Q: The starting design is an 83-residue minibinder: QSRKEEFLERAERFAEEYRPALEELAKENGGENVEELRTILEQLVSLAIYLFEEADDGDEGSAEAEELLEEIVEAFDELFEEQ

Its target is a CheY-like chemotaxis protein from Leeuwenhoekiella: MPETPTTLSVLAVDDNKLNLILLSQLLKLLGLSSDLAYSGAEAIEKAKFNDYQVIFMDIHMPEIDGFMATQEIRKYNQDVLIFALSADTTKPAIQKGLKSGMNAYLSKPITKDRLVAVLKEYLGDAIISLSA

A model of the two together, with the target as the first chain:
Amino acid sequence: MPETPTTLSVLAVDDNKLNLILLSQLLKLLGLSSDLAYSGAEAIEKAKFNDYQVIFMDIHMPEIDGFMATQEIRKYNQDVLIFALSADTTKPAIQKGLKSGMNAYLSKPITKDRLVAVLKEYLGDAIISLSA
Amino acid sequence: QSRKEEFLERAERFAEEYRPALEELAKENGGENVEELRTILEQLVSLAIYLFEEADDGDEGSAEAEELLEEIVEAFDELFEEQ
């Protein structure tokens, strides 16, 4: 049987290209790929025209932040998993993310272990295959 | 062996470049975003080195690590060019 997980449609959103490079490489280690968006506006547009199963959403972006982008996406899609990424892990920030429609709130920078944990929690063990 | 040595020298030269650049940025703008950038760059360079060392002696795995390092350097340079 193939060891590769089911294809997962992922969007990674961050205005800092270095963050996207890191997340993309961590996903690649898990056998996954992602589309990229460099702003909240681009994230909203891509999510409107593509059926992503998971969005990794940076919070602090100019003009349209991750909270606002999430609220806009939720107007069209209640089912997509949206995981916040933020250096601010205070309880009020986390609650604001959840109220905006996010499914989980992750600290930046994302690590391989944290990425594996959140994907397993929401999508199950079969989605991730890593032979290291 | 010279390929591995060359790669590690490139990674070290980049670290010698980005560390003072980040310290200068911190003096100008305050430190919060700079610490995030430092952490990301440390993780990315460490990942590139890990990928290079895990690759077999074949060129394809080592080439992927070299391409990652170039991508990291280019993204860092673009960040500072935009000011």

How does the binder sit?

A: Binder helices 2 and 3 cover target L18, I21, L22 and Q25, with L44 against the hydrophobic part. T39 and Q43 meet target loop residue P109, while E36 and E78 form salt bridges with target K108 and K17, respectively. All structures and binding effects here are predicted, not measured. Each trial mutates the baseline, the best binder so far.

Q: Would L37Q/L68I/E71D/F76R be preferred over the starting design?

A: No, the baseline is predicted to bind far better. Contacts change little, although R76 loses phenylalanine's light touch on target L18. Polar replacements at 37 and 76 may disturb the binder's own packing.

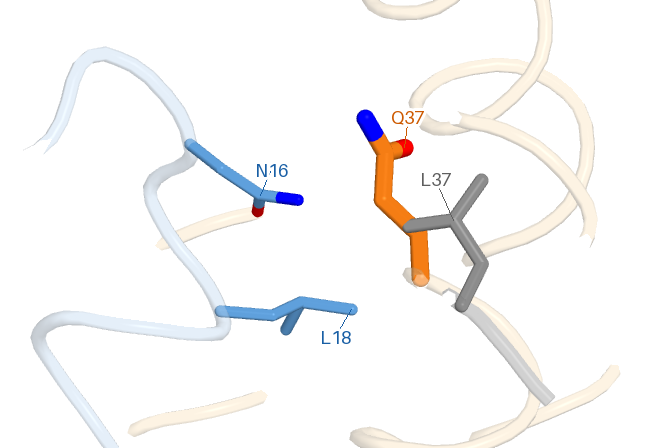
L37Q near target N16 and L18, with the old side chain gray, the new orange and target residues blue. In every panel, a dashed line is a polar contact in that particular model; some don't hold up in repeat predictions, and the text doesn't count them.

Q: Does L44F/E78D make the binder less effective?

A: Yes, far less in the prediction, with no reliable placement. L44 sits against target L18, I21 and L22, where a ring may not fit, and the shorter D78 may miss target K17.

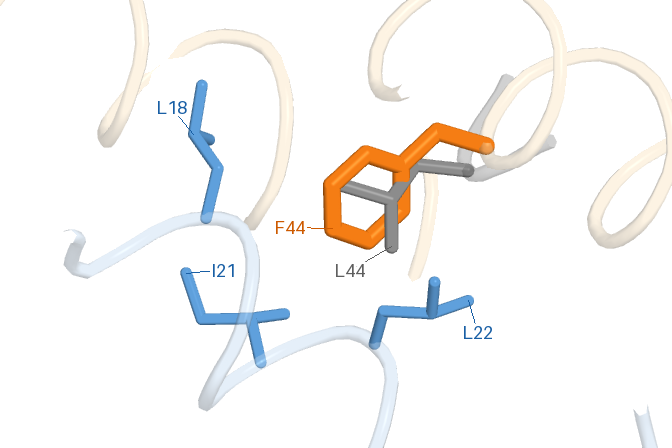
L44F with target L18, I21 and L22.

Q: Is Q43I/L51F/L68F/E78M a gain, a loss or neutral?

A: A large predicted loss, leaving the binding arrangement uncertain. It removes Q43's amide beside target L22 and P109 and the charge paired with target K17, but no single cause is isolated.

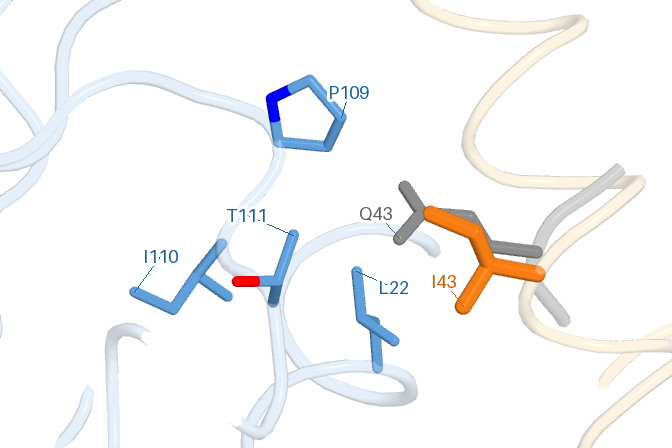
Q43I with target L22, P109, I110 and T111.

Q: Does E36N/L68V undermine what the baseline does well?

A: Yes, modelled binding weakens. V68 still meets target Q25, but uncharged N36 loses the salt bridge to target K108 and a hydrogen bond to target N19. Q43 also leaves target L22.

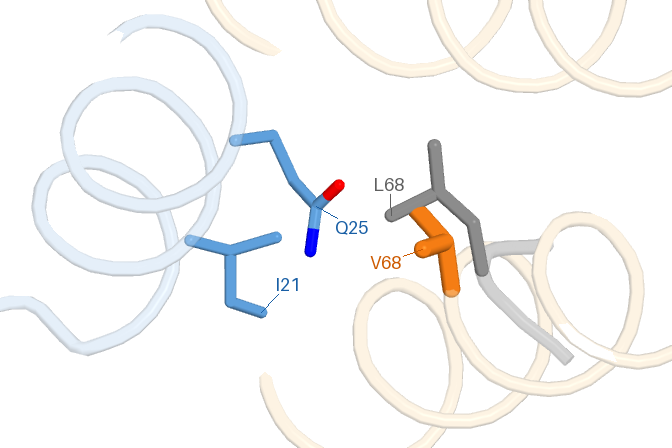
L68V beside target I21 and Q25.

Q: Does Q43N/L47E strengthen the hold?

A: No, predicted binding is much weaker, without a dependable pose. Asparagine shortens the reach toward target L22 and P109, and glutamate puts a possibly unwelcome charge where leucine rests against target Q25.

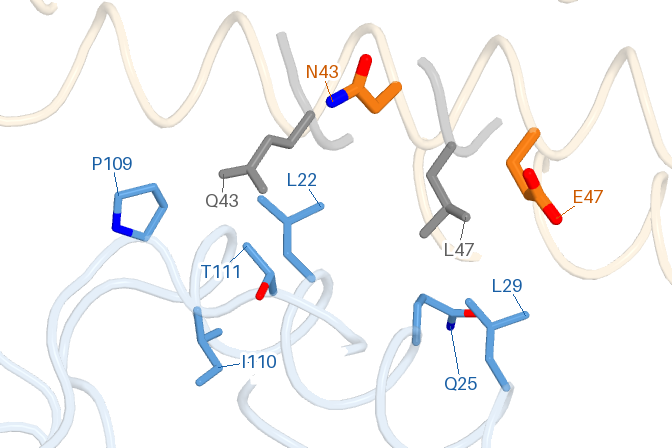
Q43N/L47E with target L22, Q25, L29 and P109.

Q: Would I40Y/Q43W/E71F/F76M likely compromise the hold?

A: Yes, severely by prediction, and the new contacts are uncertain. Aromatic rings replace smaller side chains facing target L18, I21, L22 and P109, so crowding is plausible.

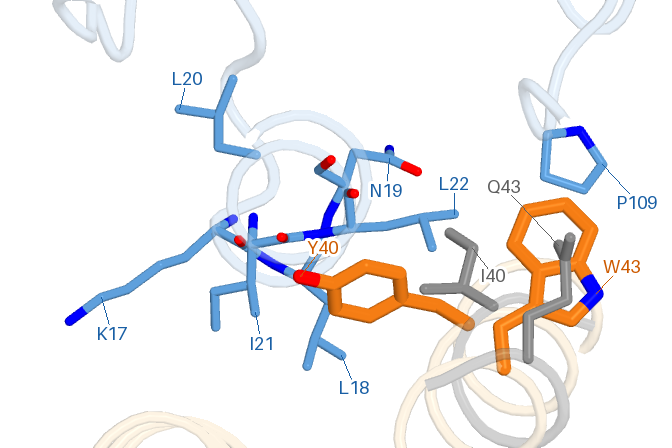
I40Y/Q43W laid onto the baseline pose, near target L18, N19, L22 and P109.

Q: Would E36D/L51F/L68I/E78L be preferred over the baseline?

A: No, neither is predicted to bind better, so the baseline stays. The salt bridges go, as does E71's contact with target I21. New packing may compensate: F51 reaches target K28 and L29, D36 meets target P109, and I40 and L47 extend their contacts.

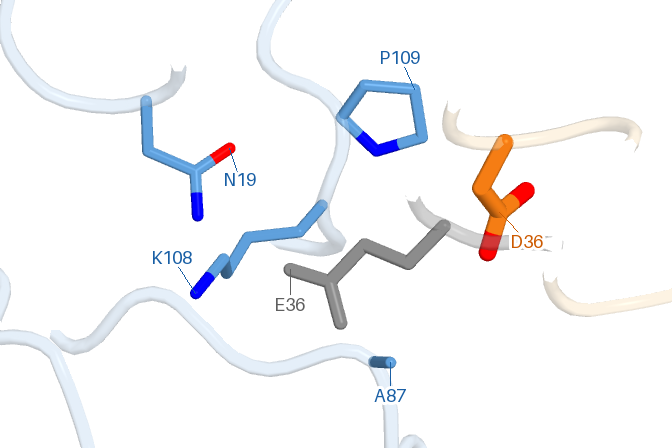
E36D with target N19, A87, K108 and P109.

Q: Does E36H/L44Y/L47F/F76I render the binder less effective?

A: Yes, computed binding falls sharply, with no clear docking position. Rings may be too bulky where the leucines meet target L18, I21, L22 and Q25, though the other mutations could contribute.

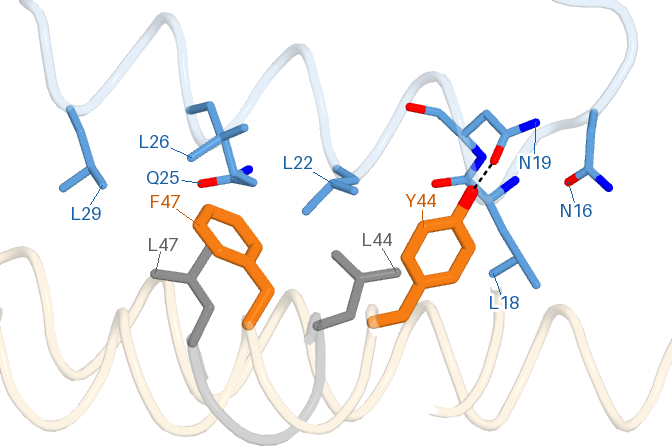
L44Y/L47F with target L18, L22, Q25 and L29.

Q: How would you label I72V/F76L: gain, loss or neutral?

A: A large predicted loss, which the contacts don't explain. L76 actually rests more fully on target L18 than phenylalanine does, and V72 grazes target L18 and I21.

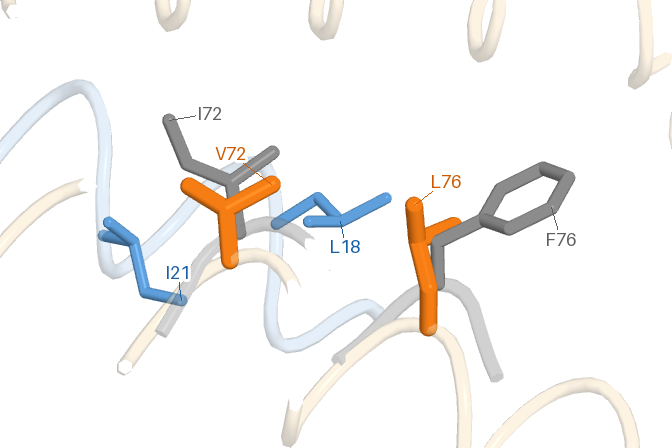
I72V/F76L beside target L18 and I21.

Q: Does E36A/I40V/S46G/E81A undermine the baseline's binding?

A: No, it keeps pace in the prediction, but isn't adopted. A36 gives up the links to target N19 and K108, suggesting they are dispensable. V40 keeps target L18 and trades target N19 for L22. Positions 46 and 81 lack lasting target contacts.

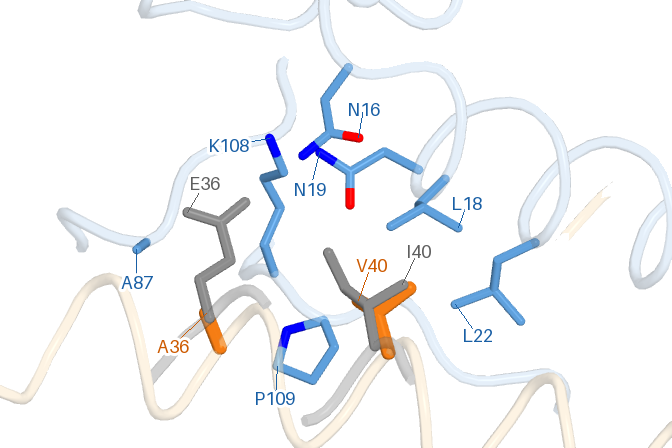
E36A/I40V with target L18, N19, L22 and K108.

Q: Does L41V/L51N/L68F/I72V strengthen the hold?

A: No, expected binding gets weaker. F68 adds contact with target I21, but the shorter V41 largely withdraws from target L18, perhaps loosening the hydrophobic fit. N51, like leucine, only skims target Q25 and L29.

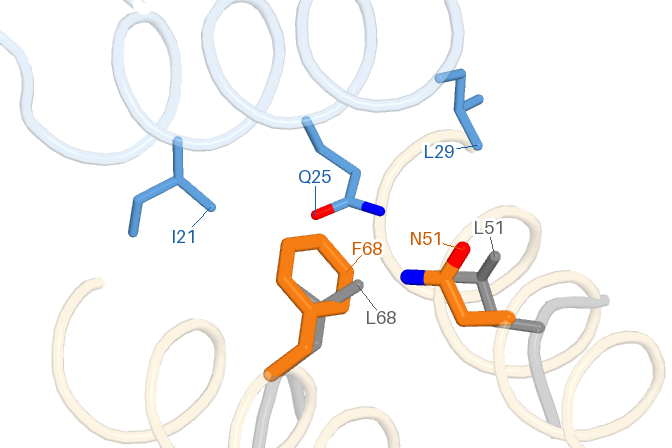
L51N/L68F with target I21, Q25 and L29.

Q: Would I40V/V73G likely compromise binding?

A: Unlikely; the modelled hold stays about the same, and neither mutation is kept. V40 again exchanges target N19 for L22, while position 73 stays off the interface.

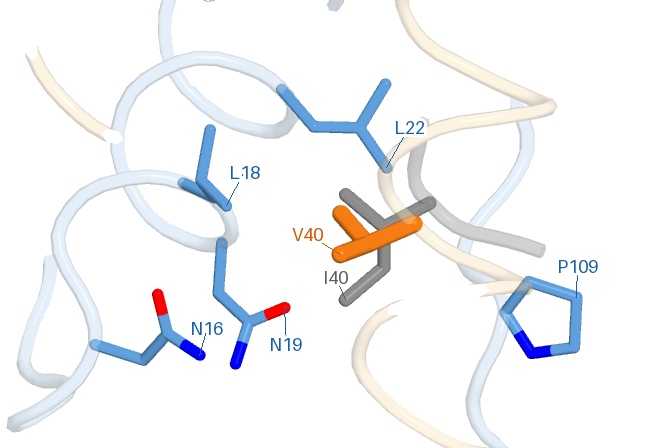
I40V with target L18, N19 and L22.

Q: Would I40V/L47I/L51R/L79T be preferred over the baseline?

A: Yes, it is predicted to bind better, and all four mutations enter the baseline. I47 extends from target Q25 to L26 and L29, and binder Y50 also meets target L29. R51 hydrogen-bonds to target Q25, which leucine only brushes. T79 skims target N16 and L18, while L44 loses target L18. V40 repeats its shift from the neutral trials, so the hydrophobic coverage and hydrogen bond around 47 and 51 seem likelier explanations, though neither is isolated.

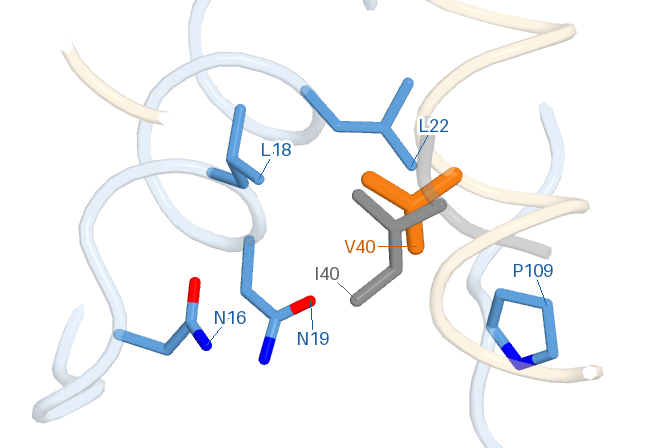
I40V among target N16, L18, N19, L22 and P109.

Q: Does E36A/I47V/I72V/F76L make this new baseline less effective?

A: Yes, far less by prediction, with no trustworthy pose. Valine trims the side chain covering target Q25, L26 and L29, and F76, now resting on target L18, loses its ring. I72V/F76L also fares badly in the starting design and may suffice here.

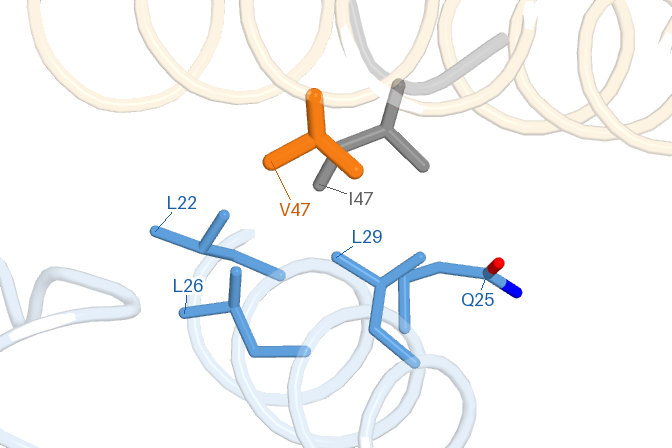
I47V with target L22, Q25, L26 and L29.

Q: Is T39M/A75S a gain, a loss or neutral?

A: Neutral in the prediction, so the baseline stands. M39 retains contact with target P109, and S75, still small, keeps target L18 while losing target K17.

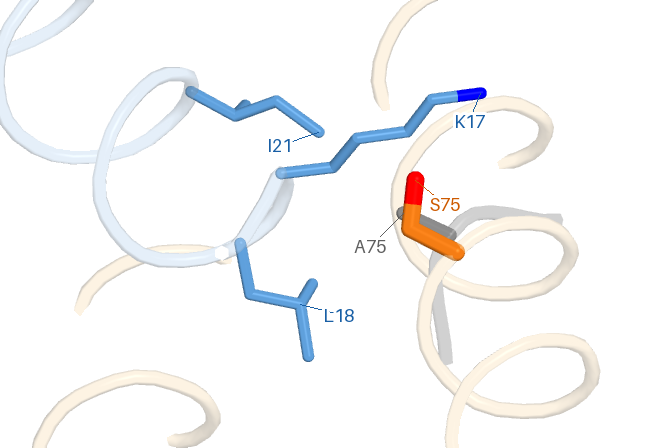
A75S with target K17, L18 and I21.

Q: Does E78D/T79S undermine what the baseline does well?

A: No, computed binding keeps pace, though the pair isn't carried forward. The shorter D78 loses the salt bridge to target K17, suggesting it contributes little. S79 still grazes target L18.

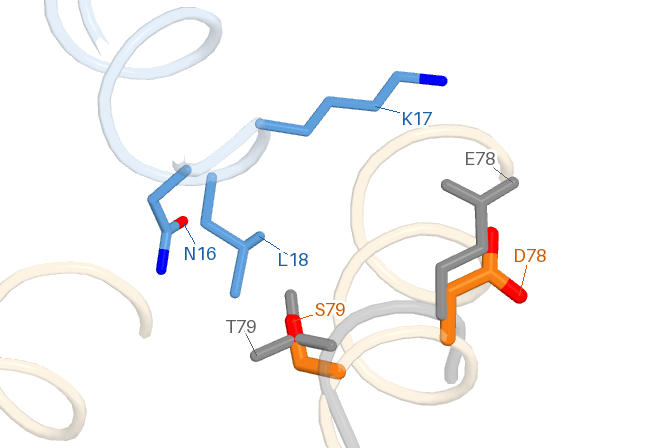
E78D/T79S with target N16, K17 and L18.

Q: Does T39N/A63D strengthen the hold?

A: Yes, predicted binding strengthens, and both mutations join the baseline. N39 lies against target P109 as threonine does, and position 63 has no persistent target contact either way. The contacts don't explain the gain or say which mutation supplies it.

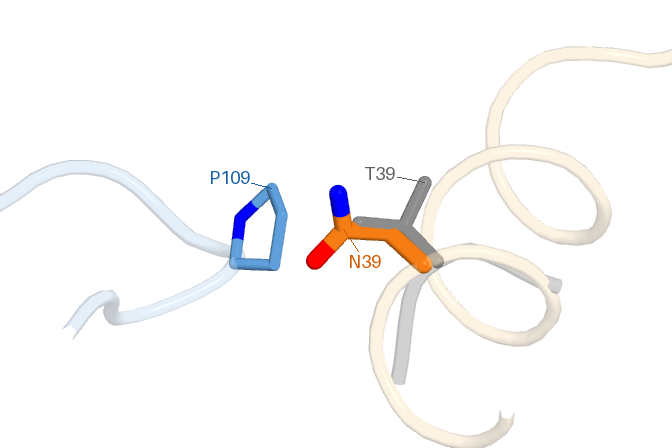
T39N beside target P109.

Q: Would L44Y/L68I likely compromise the hold?

A: Yes, a large loss is predicted, with no convincing placement. L68I keeps its contact with target Q25 in an earlier neutral variant, so suspicion falls on tyrosine crowding target I21 and L22, where leucine fits.

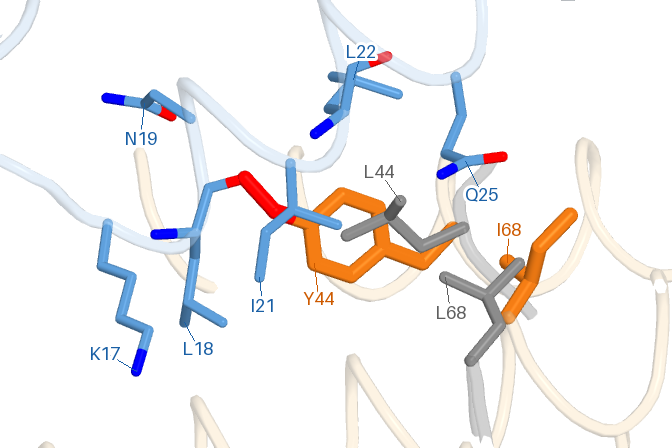
L44Y/L68I with target L18, I21, L22 and Q25.

Q: Which design is best overall?

A: The one carrying T39N/I40V/L47I/L51R/A63D/L79T, predicted to bind better than the start through a confidently modelled interface: QSRKEEFLERAERFAEEYRPALEELAKENGGENVEELRNVLEQLVSIAIYRFEEADDGDEGSDEAEELLEEIVEAFDETFEEQ

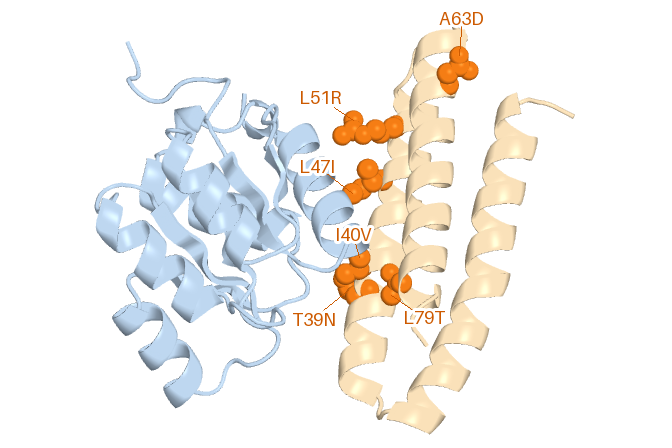
The final complex, with the target pale blue, the binder pale orange and side chains differing from the start as orange spheres.

Q: What does this target want from a binder?

A: The predictions favor moderately sized aliphatic side chains along its hydrophobic helix: V40, L41 and L44 over target L18, I21 and L22, and I47 reaching target L26 and L29, with Y50 alongside. From helix 3, L68 meets target Q25, E71 meets target I21, and a small residue at 75 suits target L18.

Polar partners border this patch. R51 hydrogen-bonds to target Q25, Q43 hydrogen-bonds to the backbone of target I110, and N39 rests on target P109. The salt bridges from 36 and 78 appear expendable.

The predictions argue against aromatic rings at 44, replacing Q43 or F76, and shortening I72. Every variant with such a change fares worse, although each also carries other mutations.